The target is an AMMECR1 domain-containing protein from Chrysiogenaceae, possibly a single domain of it, and the binder is a nanobody of 125 residues.

Target sequence: MEVLQTEYDIPDLRVGLFVTLIKGGQLRGCIGTFLEQPLDQNLQSMACAAAFNDHRFPVLKRDEFDELRIEVTLMSSAFPIKAEDVEVGRHGLIITMGHHKGVLLPQVAVDHRWDRSAFIEHTCIKAGLPAQAYTQSNCCIEAFEAVIVGEEN

Starting nanobody: QVQLVESGGGSVQAGGSLRLSCAASGSTVSNYVMGWFRQAPGKEREGVAALINFLSGAYYANSVKGRFTVSLDNAKNTVYLQMNSLKPEDTALYYCAAMEKTNRIVNSPSSYDYWGQGTQVTVSA

Computed backbone of the complex, before any changes:
């Protein structure tokens, strides 16, 4: 956490972010928010949530602290995008239609080797929508970009 | 696709300054995270600084923070690395790189998709 604050100069930034905790090369917690709040506030909140409120994992114990590697994903603001302009490996997607909302990070499409159409379709499915929902006039496609800040092994 | 050409390297005495330029063509640099890397003989390429345009932010390795500054001139489509208070340990081949795919580690060479050929910086005691 101090490395982020000392090596990165992101002035006056309100930013959505994810905190990922890794122990022994394995996911130990990952919680984030798209709510754009001051970096320090979001970082503290999401780090605590990843450590203590990720219900997939036990509450983080004090003796685990020294074994953790921490990654922070910093996200741009979302912007509207046309389906044909989506770039796999660059964009994360947010699809919204009515009360349905789904989000996929950029690496998900890369990891699954999806093309543009598959990426969009799976984001619709993540939102609880039919795969082709993005073709409807009331379906909003937004994109965002991200970087990961953290220590390499 | 973007092509990157570094310039501005050279020899300087310790305590001196140099400004490296990374001229880009084929695409607009503000669309990328733009990184500066360096490689000294017998060492691995290491991240020095980066310009994170979509956050209006920058990264600096601890060894250069306070001495080096990244900046952008949109009109010239050029990224700069201003290097002040240079030390002999700053001697290296300096590279400019562009990150097209995202959600990657800022200071890792493997995160960057396009690379320049490098420009030599030599700092004598």
């Amino acid at each position: 956490m101090e490395v982020l604050q000392t090596e990165y100069d992101i002035p006056d930034l309100r930013v959505g972010l994810f905190v990922t905790l890794i122990k022994g090369g394995q996911l130990r917690g990952c919680i984030g928010t798209f709510l754009e709040q001051p970096l320090d506030q979001n970082l503290q909140s999401m780090a605590c949530a990843a450590a203590f409120n990720d219900h997939r994992f036990p509450v983080l114990k004090r003796d685990e602290f020294d074994e953790l590697r921490i990654e922070v994903t910093l996200m741009s603001s979302a912007f509207p995008i046309k389906a044909e302009d989506v770039e796999v490996g660059r964009h994360g997607l947010i699809i919204t239609m009515g009360h349905h909302k789904g989000v996929l990070l950029p690496q998900v499409a890369v990891d699954h080797r999806w093309d543009r159409s598959a990426f969009i379709e799976h984001t619709c499915i993540k939102a609880g929508l039919p795969a082709q929902a993005y073709t409807q006039s009331n379906c909003c496609i937004e994109a965002f970009e991200a970087v990961i800040v953290g220590e390499e092994n | 696709q973007v092509q990157l050409v570094e310039s501005g390297g050279g020899s300087v005495q310790a305590g001196g300054s140099l400004r490296l330029s990374c001229a880009a063509s084929g695409s607009t640099v503000s669309n990328y995270v733009m990184g500066w890397f360096r490689q000294a003989p017998g060492k691995e390429r290491e991240g020095v600084a980066a310009l994170i345009n979509f956050l209006s932010g920058a990264y600096y390795a601890n060894s250069v923070k306070g001495r080096f500054t990244v900046s952008l001139d949109n009109a010239k489509n050029t990224v700069y690395l201003q290097m002040n208070s240079l030390k002999p340990e700053d001697t290296a081949l300096y590279y400019c790189a562009a990150m097209e795919k995202t959600n990657r580690i800022v200071n890792s060479p493997s995160s960057y998709d396009y690379w320049g050929q490098g420009t030599q910086v030599t700092v004598s005691a």

The site includes the target's strand from E145 to G150, neighbouring residues such as L74, G89, P106 and Q107, and a loop near its N-terminus, from T6 to V15. Numbering is sequential along each chain, not an antibody scheme. All structures and changes in binding here come from computation, not measurement. Every mutation is in the nanobody, and each mutant is compared with the template, the best design up to that point.

Problem: Y59 in CDR2 rests on target E7 and Y8. In CDR3, N103 touches target P106, Q107, A146 and I148, while R104 and V106 make backbone hydrogen bonds with target I148. What follows from Y59H, N103K, R104Y and V106P?

Solution: Predicted binding is much weaker, and no reliable pose emerges. Proline lacks a backbone NH and could disrupt the pairing with the target strand, though the mutations cannot be judged separately.

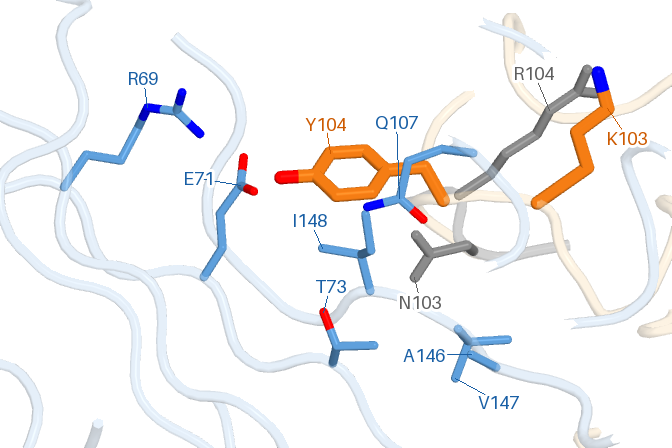
N103K and R104Y overlaid on the template's pose near target Q107, A146 and I148, with old side chains gray, new ones orange and target residues blue. These views use one predicted model apiece and draw its polar contacts as dashes; the text follows the consensus of the predictions, so the two can differ.

Problem: L55 in CDR2 lies against target L13 and L74, and the V106 side chain against target Y8 and V147. How does a mutant with L55F and V106D fare?

Solution: It is predicted to bind far more weakly, with no trustworthy placement on the target. Phenylalanine may crowd the leucine's space, or aspartate may be costly to bury against nonpolar neighbours.

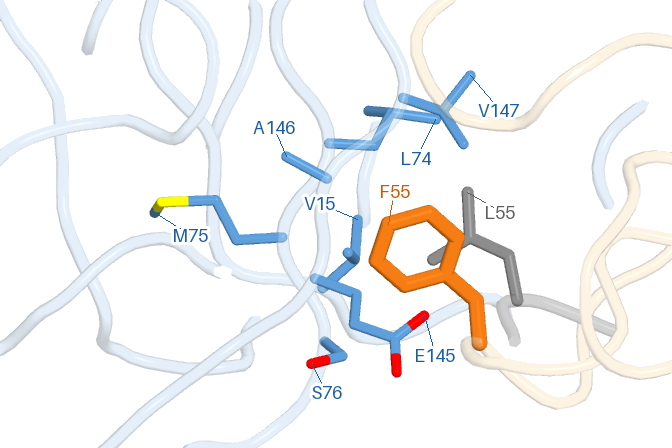
L55F beside target V15, L74, M75 and S76.

Problem: N103 hydrogen-bonds to target Q107 and the A146 backbone, and V106 sits on target V147. What do N103A and V106I do?

Solution: The pair is predicted to be beneficial and enters the template. A103 gives up those hydrogen bonds but touches target P106 and Q107. I106 keeps its backbone bond to target I148 and reaches V149. Nonpolar packing may matter more here than the asparagine's polar contacts, but neither mutation can take the credit alone.

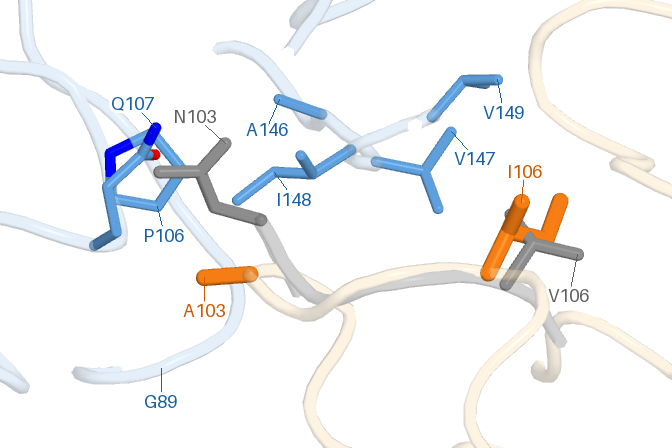
N103A and V106I with target P106, Q107 and V147 to V149.

Problem: N31 in CDR1 grazes target R90, and G57 grazes target I10 and L13. L55 contacts target L13, V15 and L74, while T102 hydrogen-bonds to the backbone of target G89 and A146. Do N31L, L55F, G57I and T102L help or hurt?

Solution: Together they are predicted to be strongly deleterious, leaving the pose uncertain. The added bulk in CDR2 may not fit, although L55F again appears only alongside other mutations.

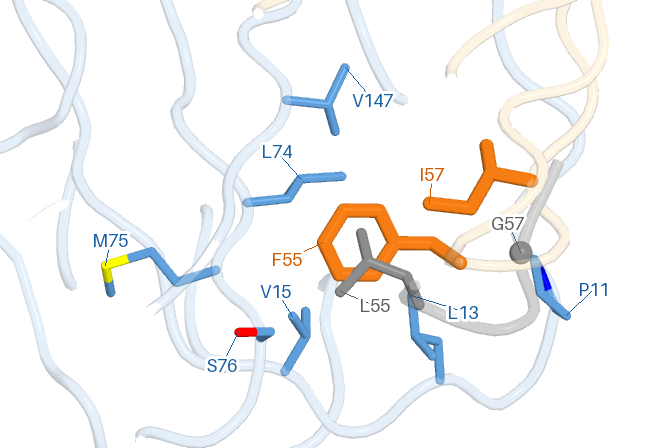
L55F and G57I near target P11, L13, V15 and L74.

Problem: R104 engages the target through a backbone hydrogen bond with I148. What is the effect of R104Y alone?

Solution: Predicted binding is much weaker. Y104 keeps the same bond, so the contacts do not explain the loss. Arginine's positive charge may suit this acidic target, or its side chain may support the shape of CDR3.

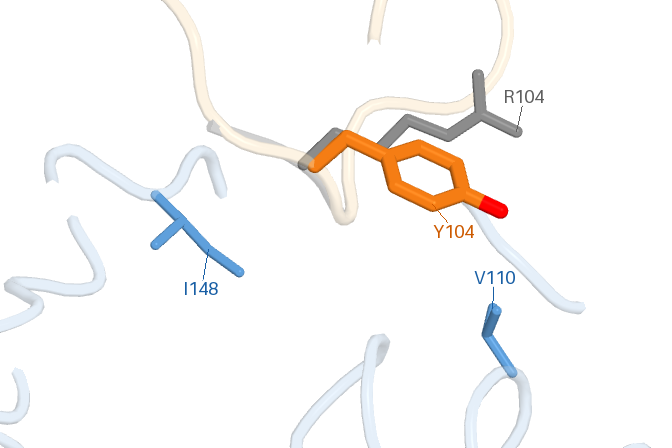
R104Y near target V110 and I148.

Problem: A103 touches target P106 and Q107. What happens with A103V?

Solution: The mutant is predicted to bind more tightly and becomes the template. V103 adds packing on target G89, A146 and I148, plus a backbone hydrogen bond with G89. The branched side chain probably fills a hollow that alanine leaves partly empty. The pose also shifts: framework R19 forms a salt bridge with target E7, L51 meets target I10, and L55 extends to target M75.

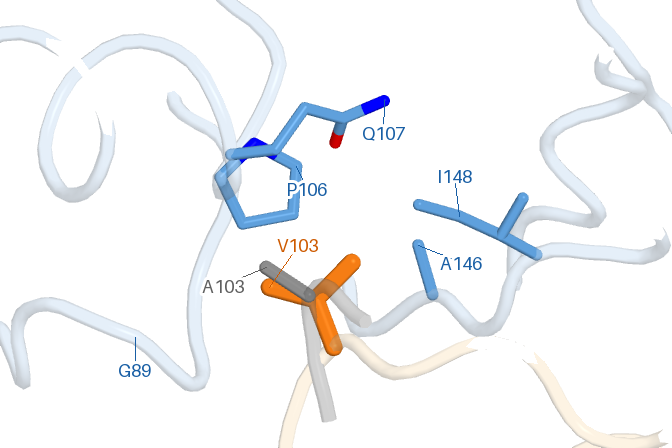
A103V among target G89, P106, Q107, A146 and I148.

Problem: Y59 now rests on target L39 and V149, T102 skims target G89, A146 and V147, V103 occupies its hollow, and N107 hydrogen-bonds to the target G150 backbone. What do Y59F, T102D, V103P and N107L bring?

Solution: This mutant is predicted to bind more weakly. F59 adds contacts with target P11 and L74, and D102 bonds to the target G89 backbone, but P103 packs only on target P106 and A146, and L107 leaves target G150 for Y8. The pose moves and the R19 salt bridge goes. Poorer filling at 103 is one plausible contributor.

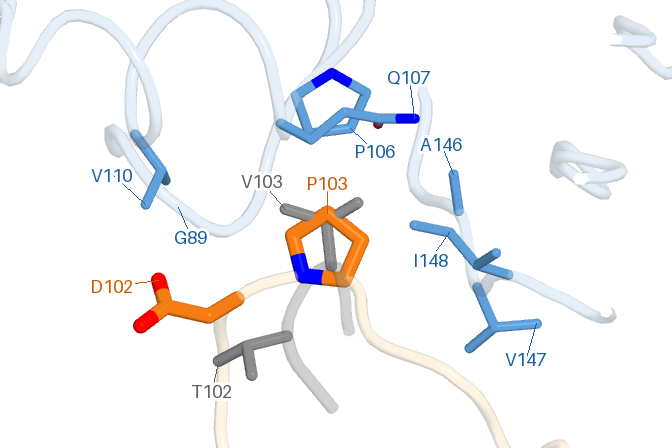
V103P and T102D near target G89, P106, V110 and A146.

Problem: F54 in CDR2 covers target E145, A146 and V147. R104 and I106 pair with the target I148 backbone, and N107 with that of G150. How do F54L, R104N, I106V and N107D change things?

Solution: Predicted binding is far weaker. The hydrogen bonds survive, but L54 reaches only target E145. Losing the ring's coverage may hurt, as may removing a positive charge and adding a negative one opposite an acidic target.

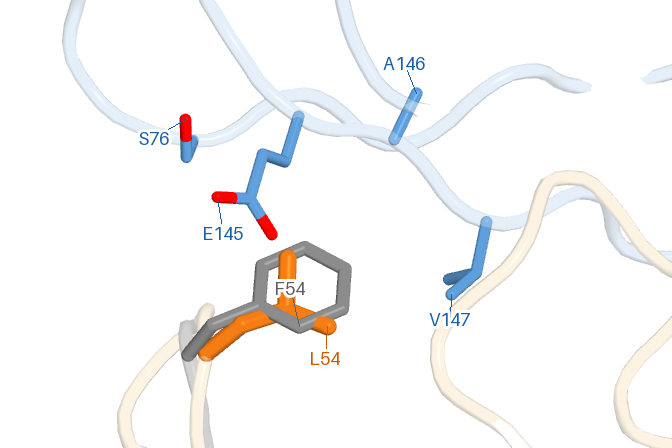
F54L beside target S76 and E145 to V147.

Problem: I105 leans on target I148, and I106 on target V147 and V149. What comes of I105Y with I106V?

Solution: The combination is predicted to be deleterious. Yet Y105 gains hydrogen bonds to target R69 and E71 and packs on E71, I148 and G150, while V106 keeps the same partners. The contacts offer no clear explanation, though valine may fill its space less fully.

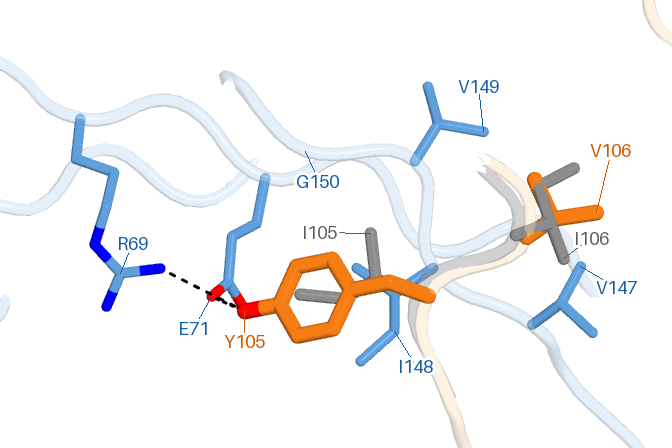
I105Y and I106V with target R69, E71 and V147 to G150.

Problem: L55 nestles among target L13, V15, L74, M75 and S76. S56 brushes target P11, T102 is only lightly engaged, and N107 bonds to target G150. What is expected of L55W, S56N, T102S and N107R?

Solution: Much weaker binding is predicted, and the complex cannot be modelled with confidence. Tryptophan may be too large for the leucine's pocket, but the other mutations could also contribute.

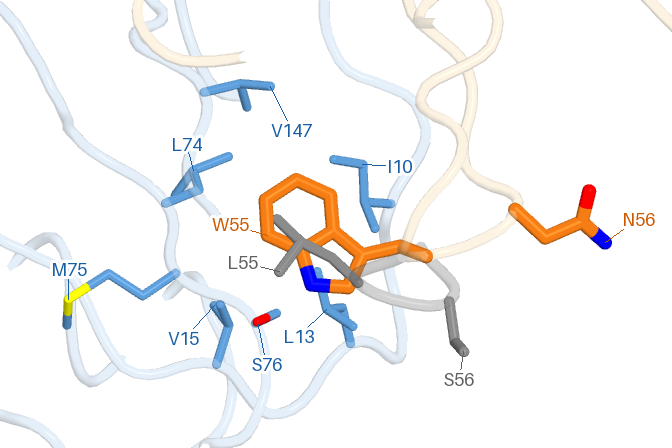
L55W and S56N near target I10, L13, V15 and L74.

Problem: V103 packs on target G89, P106, Q107, A146 and I148. How does V103L compare?

Solution: It is predicted to bind much more weakly. L103 still touches target P106, Q107 and I148, but its backbone bond moves from G89 to A146. The pose shifts, undoing the R19, L51 and L55 contacts that arrived with valine. The hollow seems to have room for valine but not for a longer side chain in the same pose.

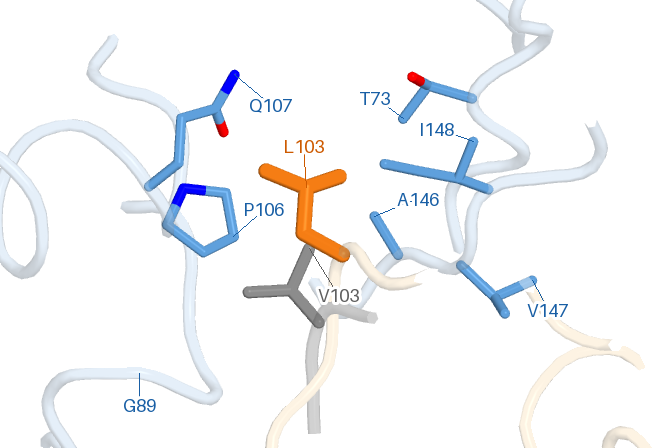
V103L among target G89, P106, Q107, A146 and I148.

Problem: L55 sits in the largely nonpolar pocket around target L13, V15 and L74. What does L55D do?

Solution: It is predicted to be strongly deleterious. D55 retains only target L13, the pose changes, and F54 moves onto target L74, M75 and S76. A short, charged side chain probably cannot replace leucine's packing and is costly to strip of water.

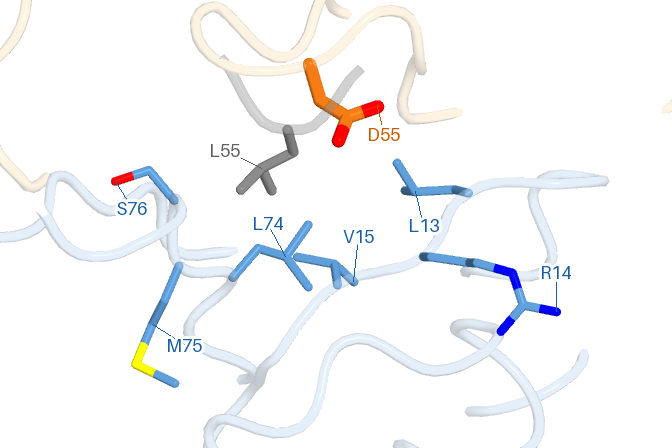
L55D with target L13 to V15 and L74 to S76.

Problem: F54 lies over target E145 to V147. A58 touches target I10 and makes backbone bonds with P11 and L13, while R104 and N107 bond to the target strand. What results from F54Y, A58M, R104V and N107L?

Solution: Predicted binding is much weaker, with no dependable pose. Methionine might push CDR2 off the target's loop, and R104 is lost again, but no single cause can be assigned.

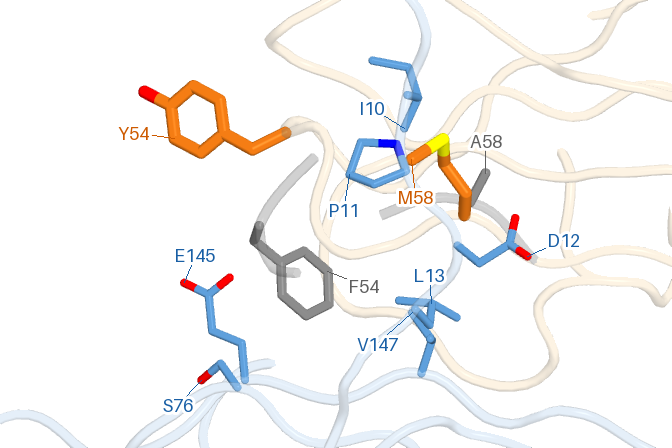
F54Y and A58M overlaid on the template's pose near target I10 to L13, E145 and V147.

Problem: L55 packs between target L13 and V15 on one side and L74 to S76 on the other. What about the uncharged substitution L55N?

Solution: This mutant is also predicted to bind far more weakly. Like aspartate, N55 holds only target L13, and the pose shifts. Charge alone therefore seems not to be the trouble; the pocket appears to need a nonpolar occupant.

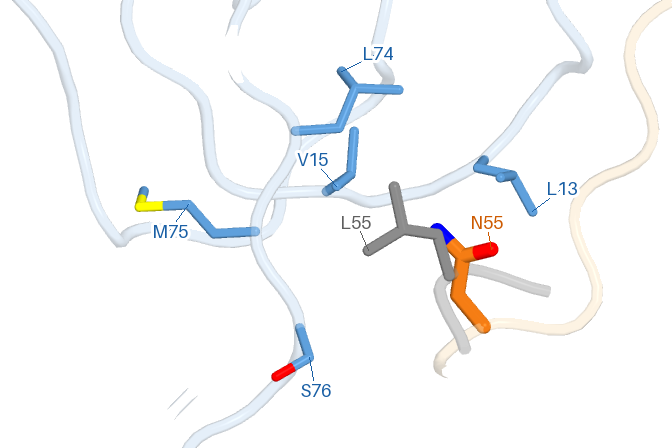
L55N beside target L13, V15 and L74 to S76.

Problem: F54 contacts target E145 to V147, next to the pocket that L55 fills. How do F54M and L55E perform together?

Solution: They are predicted to be strongly deleterious. In a shifted pose, M54 meets target M75, S76 and A146, while E55 only skims target L13, R14 and S77. This fits a pocket that disfavours polar side chains, although losing the ring at 54 may add to the cost.

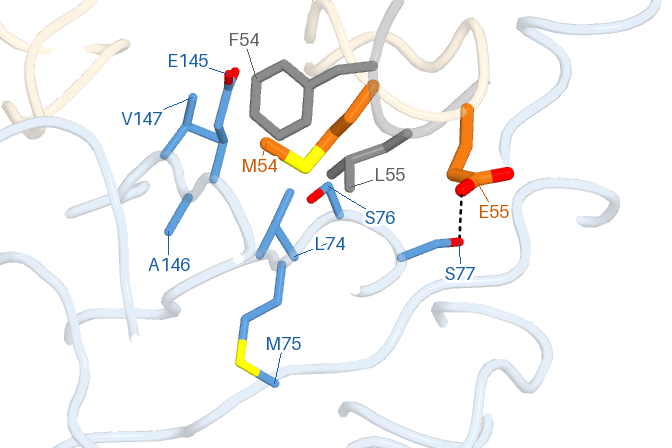
F54M and L55E near target L74 to S77 and E145 to V147.

Problem: S56, K101 and T102 make only glancing contact, near target P11, R90 and G89 respectively, and I105 rests on target I148. What is the effect of S56R, K101R, T102K and I105Y?

Solution: Predicted binding is stronger, and this mutant becomes the template. R101 forms a salt bridge with target E145, despite lying near the like charge of R90. Y105 hydrogen-bonds to target R69 and E71 and packs on E71, I148, G150 and E152. R56 and K102 hardly touch the target, but their charge may complement its acidity. No mutation is isolated, and I105Y has also appeared in a mutant predicted to bind more weakly.

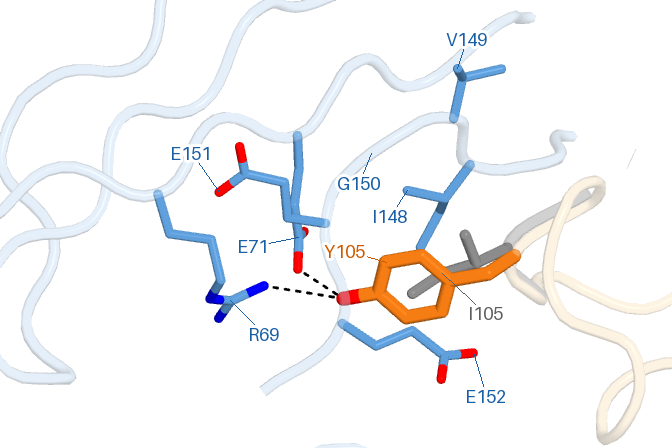
I105Y with target R69, E71 and I148 to E152.

Problem: I106 packs on target V147 and V149 and pairs with the I148 backbone. What does I106Y do?

Solution: The mutant is predicted to bind more weakly. Y106 keeps those contacts and reaches target L74, but Y59 loses its packing on target L13 and V149. The larger ring may displace its neighbour, so extra contacts at one position need not improve the whole interface.

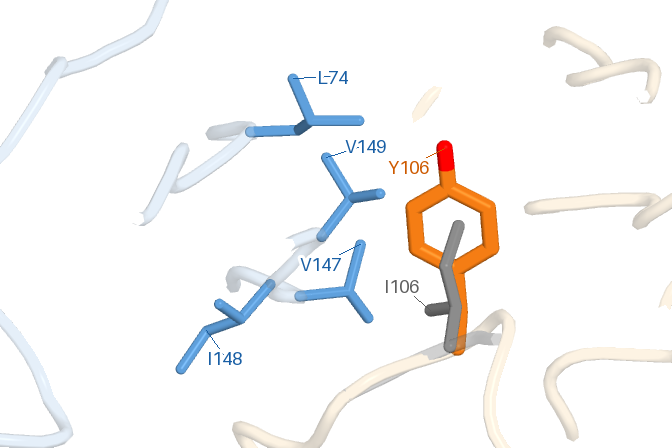
I106Y beside target L74 and V147 to V149.

The best design carries S56R, K101R, T102K, N103V, I105Y and V106I. It is predicted to bind far more tightly than the starting nanobody, with a confidently modelled interface.

Best design: QVQLVESGGGSVQAGGSLRLSCAASGSTVSNYVMGWFRQAPGKEREGVAALINFLRGAYYANSVKGRFTVSLDNAKNTVYLQMNSLKPEDTALYYCAAMERKVRYINSPSSYDYWGQGTQVTVSA

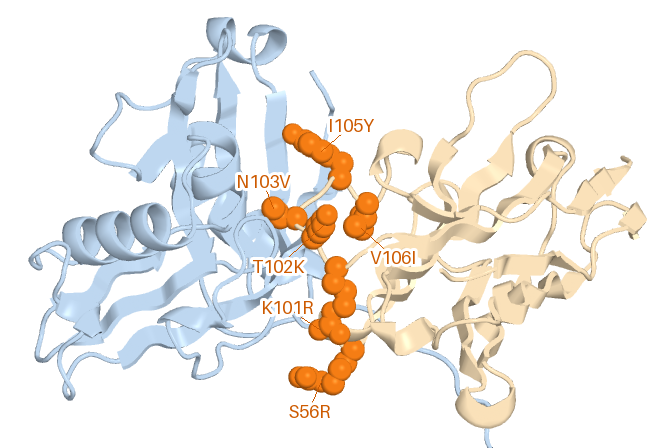
The whole final complex, with the target pale blue, the nanobody pale orange and side chains that differ from the start as orange spheres.

For this target, the predictions favor a CDR3 whose backbone at 104 and 106 pairs with target I148, flanked by nonpolar side chains of the proper size. Valine suits position 103, in the hollow by target G89, P106 and A146, and isoleucine suits 106, over target V147 and V149. In CDR2, they favor leucine at 55 in the pocket around target L13, V15 and L74, with F54 retained over E145 to V147. A58 and framework residues T69 to D73 hold the target's N-terminal loop.

Arginine at 104 is worth keeping, though the reason is unclear. R101 facing target E145, Y105 facing target R69 and E71, and positive charges at 56 and 102 are favored only as a group. The clearest things to avoid are polar or acidic residues at 55, leucine at 103, and tyrosine at 104 or 106. Aromatic residues at 55, replacements of F54, and proline or aspartate at 106 are also suspect, but appear only in combination with other mutations.